# Reading a nanobody interface, swap by swap

Target: putative pterin-4-alpha-carbinolamine dehydratase from Pseudomonadota, MSEDLASQTCTPCRGGVPPLTPDEAEALLPQAPGWDLVDGATRLERRFSFANFAEALAFVDRVGQLAEEQGHHPEISFGWGHATVSWRTKKIKGLHRNDFIMAVRSGELVG

Starting nanobody: QVQLQESGGGLVQAGGSLRLSCKASGITFSKYFTTWYRQAPGKERELVALIGTFGLAHTVDSVKGRFTISRDNVQNTVYLEMNNLKPEDTAVYYCNALDLLTNENYWGQGTQVTVSS

Predicted starting complex, target first:
Amino acid sequence: MSEDLASQTCTPCRGGVPPLTPDEAEALLPQAPGWDLVDGATRLERRFSFANFAEALAFVDRVGQLAEEQGHHPEISFGWGHATVSWRTKKIKGLHRNDFIMAVRSGELVG
Amino acid sequence: QVQLQESGGGLVQAGGSLRLSCKASGITFSKYFTTWYRQAPGKERELVALIGTFGLAHTVDSVKGRFTISRDNVQNTVYLEMNNLKPEDTAVYYCNALDLLTNENYWGQGTQVTVSS
């Protein structure tokens, strides 16, 4: 049985942990449909589309609440009809399993 | 038990101002996505303004520059400041609180705003 990222929670990331290698990140990517590996596999990014500004802001707010709950925070840009969410772990200057957990879970907040 | 109570409506002359209040019990507004809607007779209910849990506010184009939404966390109250009112602003105004985790909506009973020409 494969472990489902959507059902997992973030764990504290120690600064001495190496980031996921590009190969390791690529192996996890199929579990995060709609997300792209960018900047040499150091960041996850996904653009979301909405009918208007209110829907985009409600989504951004949902992602923010998840981020506060899990203690792991994204970079977000949004405007009329769109939002782009970016995950990475700054203290290791790359990707951690937490970034994939948050990508999957934040992607499921599209309502 | 969640209850939202709107107040501050009434009859006002065109060009005038009103301040609507929505006071909550049973929830803390700072944890809810809060929206003012309005419904004119024979029309569908429409969004007017919203404020997110982090305090980001937005008003729709038809009231941009005239209406302002705000939240007072001490009083547990959300406000709609309405300036330069027009007859087309005449409607029942409703406060809505959305629980972003459960997607449950809580509604107030509405307050009538009537703008005379």

Nobody has made or tested any binder described here; the structures and the effects on binding are all computed predictions.

## Step 1: L56→M + H58→Y

Every swap is made in the nanobody, on the best design so far, called the reference. Here that is the starting design. What happens when two CDR2 residues change together, L56 to methionine and H58 to tyrosine?

Result: the pair is predicted to improve binding, and becomes the reference. L56 packs on the target's L57 and F78, while M56 keeps only L57. Y58 stays on the target's F53, as H58 was. A larger aromatic ring against F53 may help, but the two swaps can't be separated here.

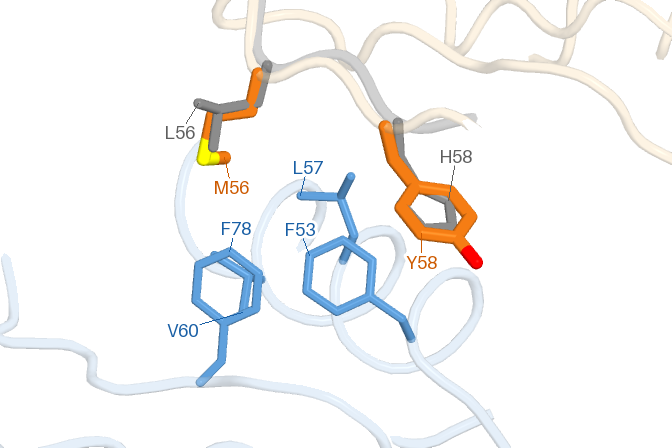
Close-up of L56→M + H58→Y, with the old side chains in gray, the new ones in orange and the target's F53, L57, V60 and F78 in blue. Throughout, dashed lines are the polar contacts of just the one model drawn; the description keeps to bonds found in a majority of the models.

## Step 2: F33→I + L50→I + L100→P

Now one swap falls in each CDR: F33→I in CDR1, L50→I in CDR2 and L100→P in CDR3. Does the trio help or hurt?

Result: it is expected to enhance affinity by a large margin, and all three swaps are carried forward. I33 still packs on the target's A58 and D61, and I50 touches its helix only lightly. P100 keeps a backbone H-bond to the target's R62 and shifts its packing from D61 towards Q65. Nearby, T53 gains an H-bond to Q65 and F54 a backbone H-bond to D61. These gains may explain the result, but no single swap can claim them.

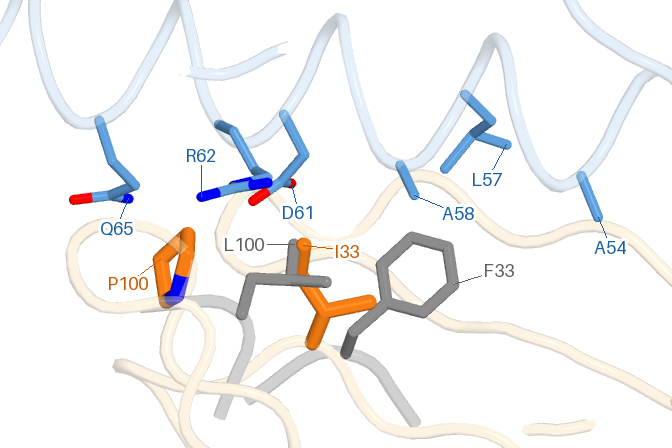
Close-up of L100→P and F33→I, with the target's A54, L57, A58, D61, R62 and Q65.

## Step 3: T53→R

T53 sits in CDR2. Can a long, positively charged arginine replace this small polar residue?

Result: the swap is predicted to weaken binding severely, so the reference stays. T53 makes a backbone H-bond to the target's D61, and its side chain H-bonds to D61 and Q65. With R53 the model finds no placement it can trust. Arginine's charge might seem to suit D61, but its bulk probably doesn't fit where threonine does.

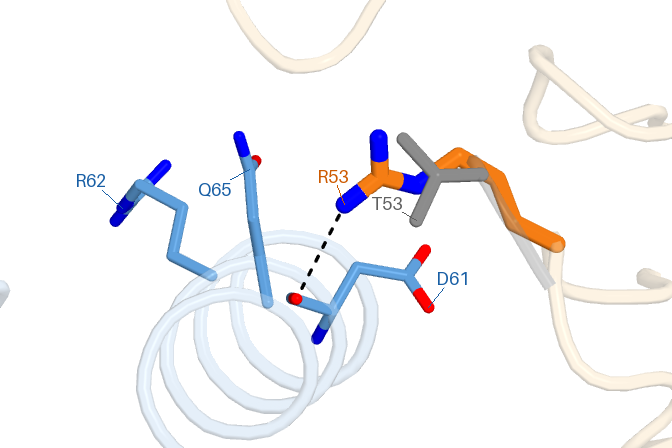
Close-up of T53→R, with the target's D61, R62 and Q65.

## Step 4: M56→L + A57→T

Two neighbours in CDR2 change: M56 returns to leucine, and A57 becomes threonine. How does the design respond?

Result: the pair is expected to reduce affinity sharply, and is dropped. Yet L56 packs on the target's L57 and F78 just as M56 does, and position 57 has no steady target contact before or after. The contacts don't explain the loss, and this step alone can't say which swap causes it.

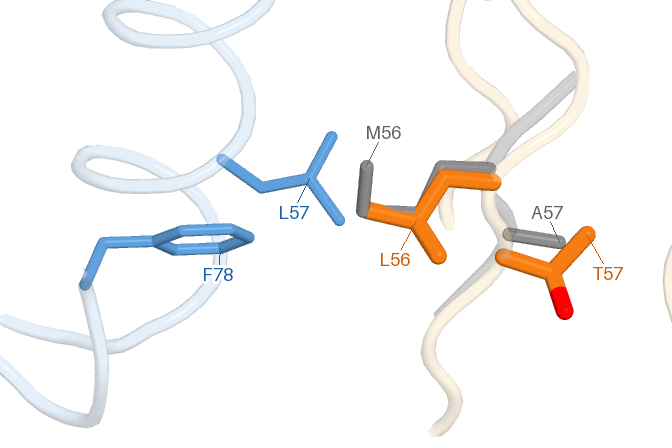
Close-up of M56→L + A57→T, with the target's L57 and F78.

## Step 5: N103→D

N103 is in CDR3. What if this neutral side chain gains a negative charge?

Result: binding is predicted to be impaired, plainly though not drastically, and N103 stays. It H-bonds to and packs on the target's R62, whereas D103 forms a salt bridge with the same residue. Opposite charges should attract, so the contacts leave this loss unexplained.

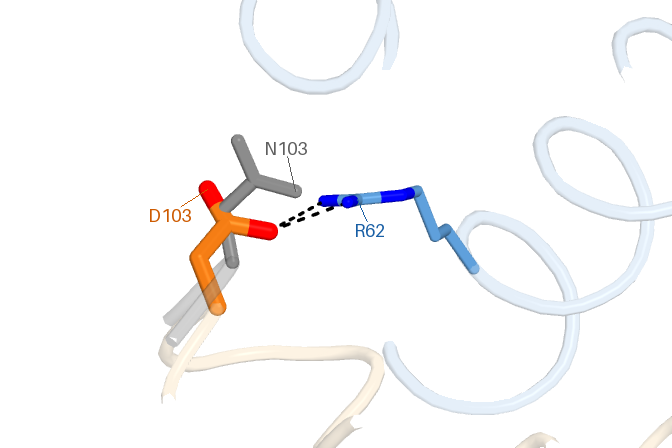
Close-up of N103→D, with the target's R62.

## Step 6: M56→L

This is one half of step 4, tried alone. What does leucine do at position 56 without the change at 57?

Result: it is predicted neither to improve nor to impair binding noticeably, and the reference keeps M56. L56 holds the target's L57 but loses F78, and N103 loses its H-bond to R62. Both side chains are greasy and similar in size, which may be why they are interchangeable. Suspicion for step 4 therefore shifts to T57, or to the combination.

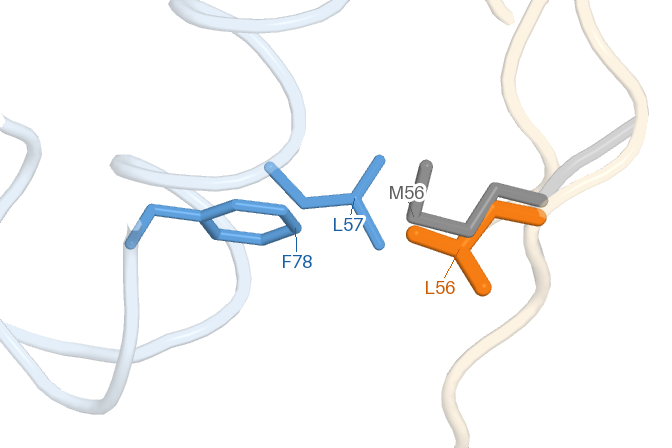
Close-up of M56→L, with the target's L57 and F78.

## Step 7: L101→I

In CDR3, leucine gives way to isoleucine, which has the same atoms branched differently. Does so small a change matter?

Result: yes, it is predicted to weaken binding, and L101 stays. L101 packs on the target's Q65 and L66; I101 reaches only Q65. Greasiness is hardly altered, so the lost contact with L66 suggests that side-chain shape counts here.

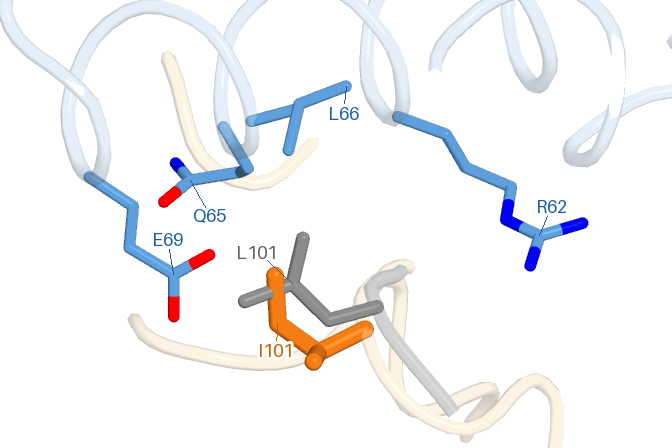
Close-up of L101→I, with the target's R62, Q65, L66 and E69.

## Step 8: G52→S

G52, in CDR2, has no side chain. Is there room for a small one?

Result: the swap is expected to reduce affinity greatly, and is not kept. G52 only grazes the target's D61, while S52 packs on both L57 and D61, and I50 gains A54. But T53 loses its packing on Q65, and F54 loses its backbone H-bond to D61 and its packing on G64. Even a small added side chain seems to disturb more valuable neighbours.

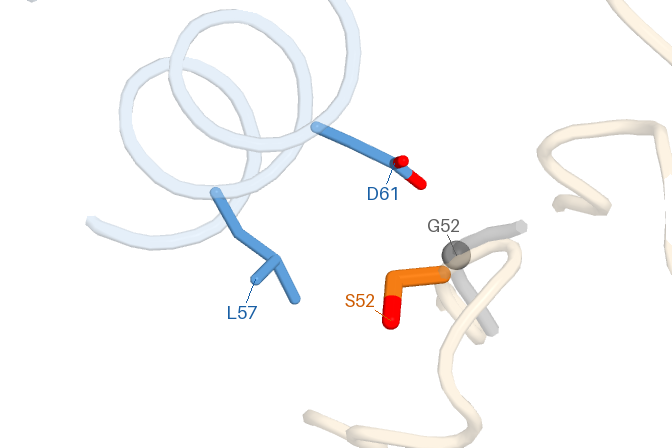
Close-up of G52→S, with the target's L57 and D61.

## Step 9: N103→Y

Back to position 103 in CDR3: can a large aromatic residue stand in for asparagine?

Result: tyrosine is predicted to impair binding badly, so N103 remains. Its H-bond to the target's R62 and its packing there have no reliable counterpart, because the model is unsure where Y103 goes. Tyrosine's much greater size is a plausible reason.

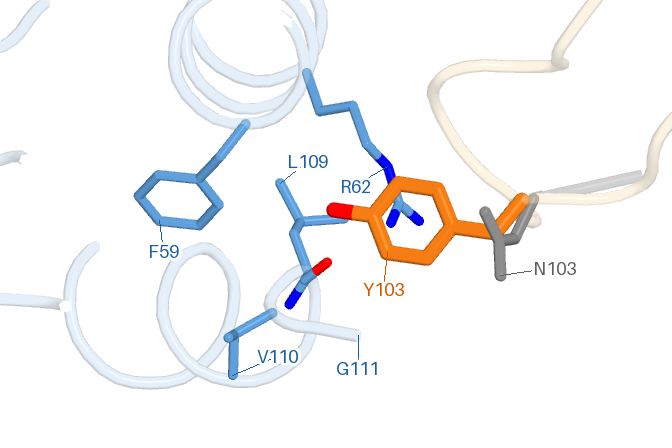
Close-up of N103→Y, laid onto the earlier design's pose, with the target's F59, R62, L109, V110 and G111.

## Step 10: P100→V

P100 arrived in step 2 along with two other swaps. What does valine do in its place?

Result: binding is predicted to weaken by a large margin, and proline stays. V100 keeps the backbone H-bond to the target's R62 but loses the packing on Q65. In CDR2, I50 gains A54 and L57, yet T53 loses its packing on Q65, F54 its backbone H-bond to D61 and Y58 its packing on A54. These scattered losses probably outweigh the gains.

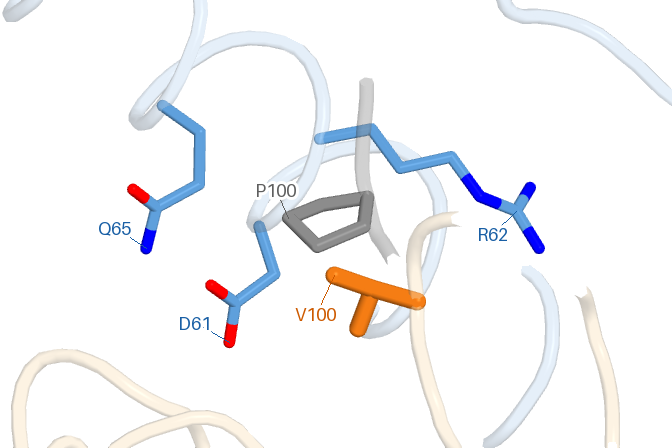
Close-up of P100→V, with the target's D61, R62 and Q65.

## Step 11: G52→E + F54→W

Two CDR2 positions change at once: G52 becomes a charged glutamate and F54 a larger aromatic, tryptophan. Can the loop absorb both?

Result: the pair is expected to reduce affinity heavily, and is rejected. F54 had packed on the target's D61, G64, Q65 and E68, with a backbone H-bond to D61; the model can't place either new residue with confidence. E52 would bring negative charge near D61, a likely problem, but the swaps' shares can't be told apart.

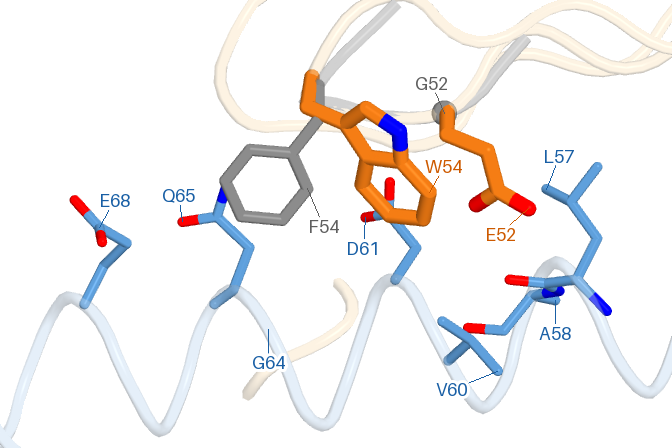
Close-up of G52→E + F54→W, laid onto the earlier design's pose, with the target's L57, A58, V60, D61, G64, Q65 and E68.

## Step 12: F54→L

Now F54 changes alone. Is a greasy side chain enough, without the aromatic ring?

Result: apparently not, as leucine is predicted to impair binding severely, and F54 stays. Its broad packing on the target's D61, G64, Q65 and E68 gives way to a side chain with no dependable position. Leucine is smaller and lacks the flat ring, so it may fill this site poorly.

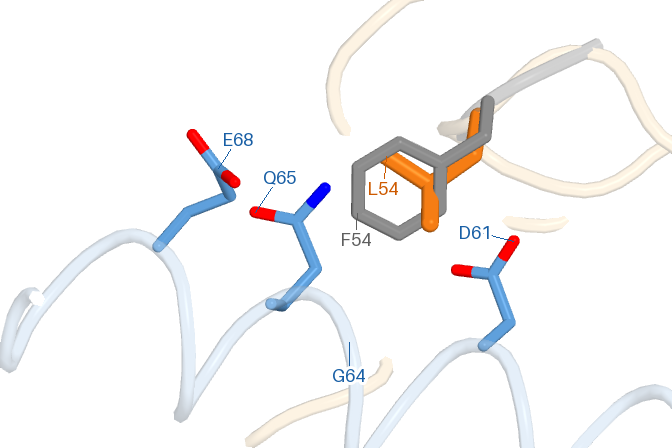
Close-up of F54→L, with the target's D61, G64, Q65 and E68.

## Step 13: D99→H + P100→L + L101→R

Three consecutive CDR3 residues change together. What becomes of the loop?

Result: the trio is predicted to weaken binding drastically, and is discarded. D99 had no steady target contact, but P100 held R62 and Q65, and L101 held Q65 and L66. None of the new residues settles in a trustworthy pose. Putting a charge in place of greasy L101 may contribute, though nothing here isolates it.

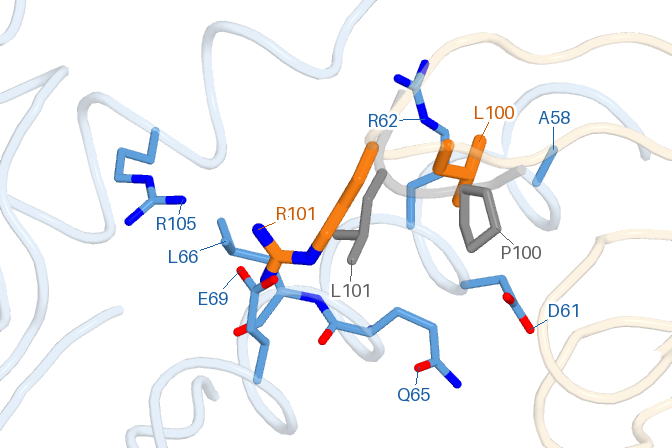
Close-up of P100→L and L101→R, laid onto the earlier design's pose, with the target's A58, D61, R62, Q65, L66, E69 and R105.

## Step 14: L98→E

L98, in CDR3, has no steady contact with the target. What might a negative charge do there?

Result: the swap is expected to enhance affinity, and E98 joins the reference. It forms a salt bridge with the target's R62, while P100 loses its backbone H-bond and N103 its H-bond to that same residue. The attraction between opposite charges presumably more than repays the two lost bonds.

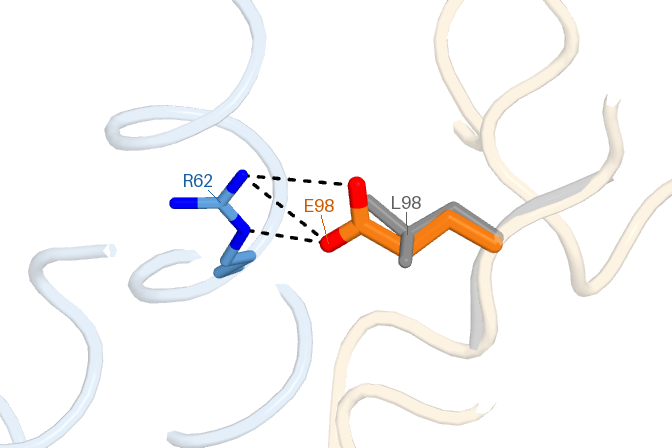
Close-up of L98→E, with the target's R62.

## Step 15: F54→Y

Tyrosine is phenylalanine plus a hydroxyl group. Does F54 tolerate that addition?

Result: it is predicted to impair binding by a wide margin, and F54 remains. Y54's side chain gains H-bonds to the backbone of the target's G64 and Q65 and to Q65's side chain, and L101 gains packing on E69. In exchange, position 54 loses its packing on Q65 and E68 and its backbone H-bond to D61. The new polar contacts seem not to pay for those losses.

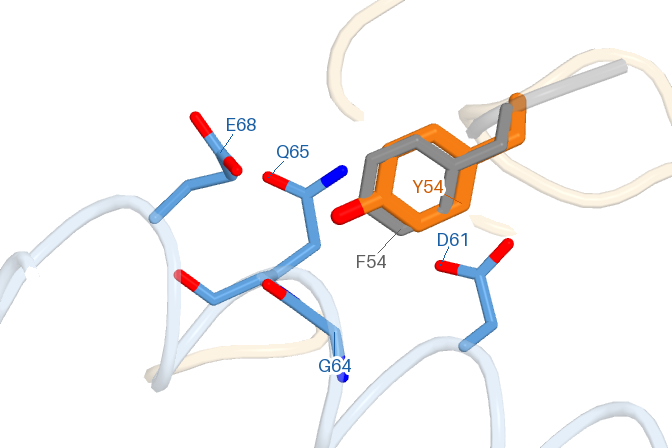
Close-up of F54→Y, with the target's D61, G64, Q65 and E68.

## Step 16: L101→Y

Can position 101 in CDR3 accept a large aromatic side chain?

Result: tyrosine is expected to reduce affinity greatly, so L101 is retained. The packing on the target's Q65 and L66 is replaced by no pose worth trusting. Tyrosine is bulkier and more polar than leucine, and either could be the trouble.

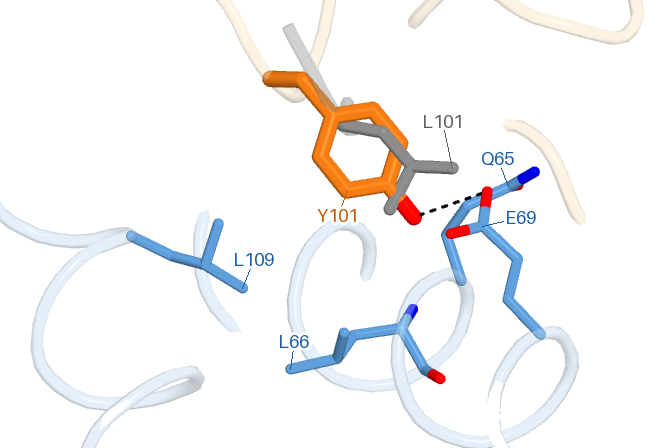
Close-up of L101→Y, with the target's Q65, L66, E69 and L109.

## Step 17: L101→Q

And glutamine, closer to leucine in size but polar?

Result: again binding is predicted to weaken severely, and L101 holds its place. The model offers no firm position for Q101 to set against leucine's packing on Q65 and L66. A polar side chain probably suits the target's greasy L66 badly.

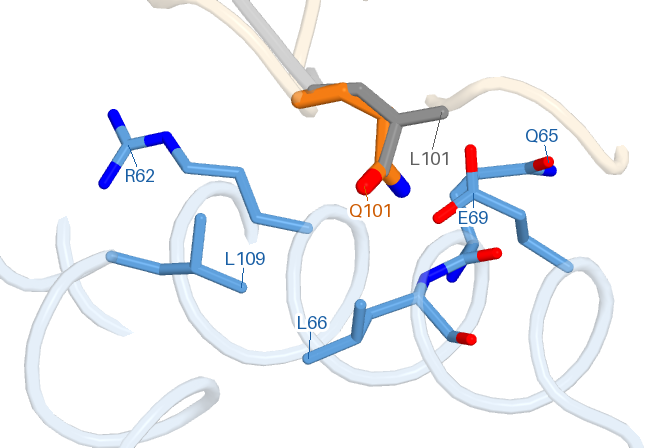
Close-up of L101→Q, laid onto the earlier design's pose, with the target's R62, Q65, L66, E69 and L109.

## Step 18: I33→L + F54→V + Y58→F

One CDR1 swap joins two in CDR2, and all three new residues are greasy. Does the interface hold?

Result: the trio is predicted to impair binding profoundly, and the reference is unchanged. I33 had packed on the target's A58 and D61, F54 on D61, G64, Q65 and E68, and Y58 on F53 and A54; none of the replacements is placed confidently. Losing the ring at 54 fits the loss seen with leucine there, but the other two swaps may share the blame.

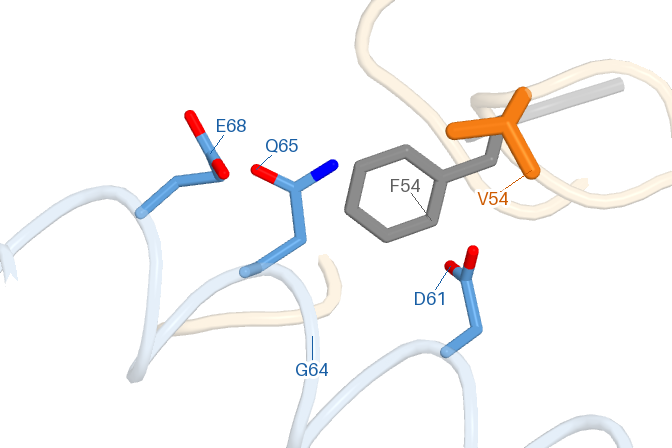
Close-up of F54→V, with the target's D61, G64, Q65 and E68.

## Step 19: N103→L

With E98 in place, N103 no longer has a steady target contact. What does a greasy leucine do there?

Result: it is predicted to strengthen binding, and L103 enters the reference. The new side chain packs on the target's R62 and L109, and I50 gains packing on A58. Leucine's greasy surface is a natural match for L109, which likely accounts for some of the gain.

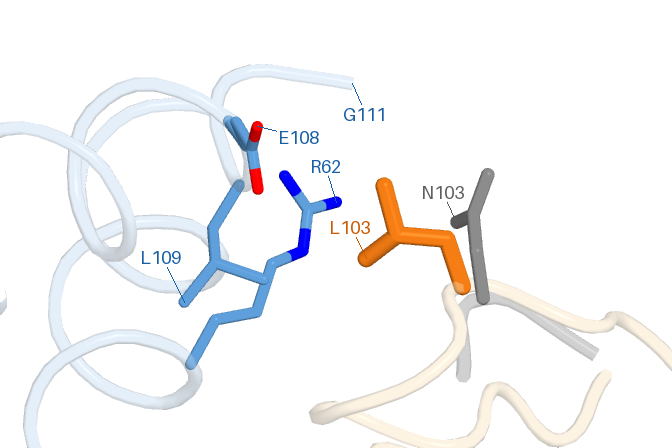
Close-up of N103→L, with the target's R62, E108, L109 and G111.

The reference after step 19 is the best design overall, predicted to bind far better than the starting one.

Final design: QVQLQESGGGLVQAGGSLRLSCKASGITFSKYITTWYRQAPGKERELVAIIGTFGMAYTVDSVKGRFTISRDNVQNTVYLEMNNLKPEDTAVYYCNAEDPLTLENYWGQGTQVTVSS

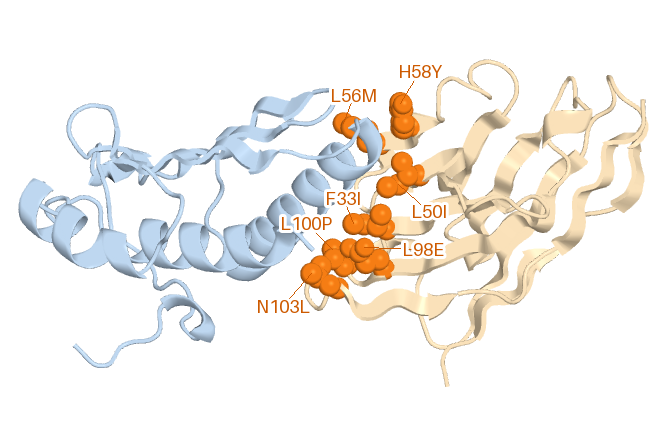
The whole final complex, with the target in pale blue, the binder in pale orange and the side chains that differ from the start as orange spheres.

## What this target wants from a binder

The predictions favor a CDR2 that lays an aromatic ring over the target's D61, G64, Q65 and E68. F54 does this, and leucine and tyrosine each fail there alone; tryptophan and valine fail only in company. Beside it, T53 should stay small and polar to serve D61 and Q65, and G52 should stay bare, since even serine costs a lot. Position 56 needs a greasy residue, methionine or leucine alike. Y58 offers a ring to F53, though its benefit was never isolated, and neither was that of I33 or I50. A57 is best left alone, on indirect evidence.

In CDR3, leucine at 101 is the clear preference for Q65 and L66: isoleucine is worse, and tyrosine and glutamine much worse. Proline at 100 is favored over valine. The target's R62 welcomes a negative charge from position 98, but not from 103, where aspartate was tried before E98 was present. Position 103 now favors greasy leucine, reaching L109.

What to avoid, then, is bulk at 53, any side chain at 52, polarity at 101, and the assumption that a new H-bond or salt bridge must bring a gain.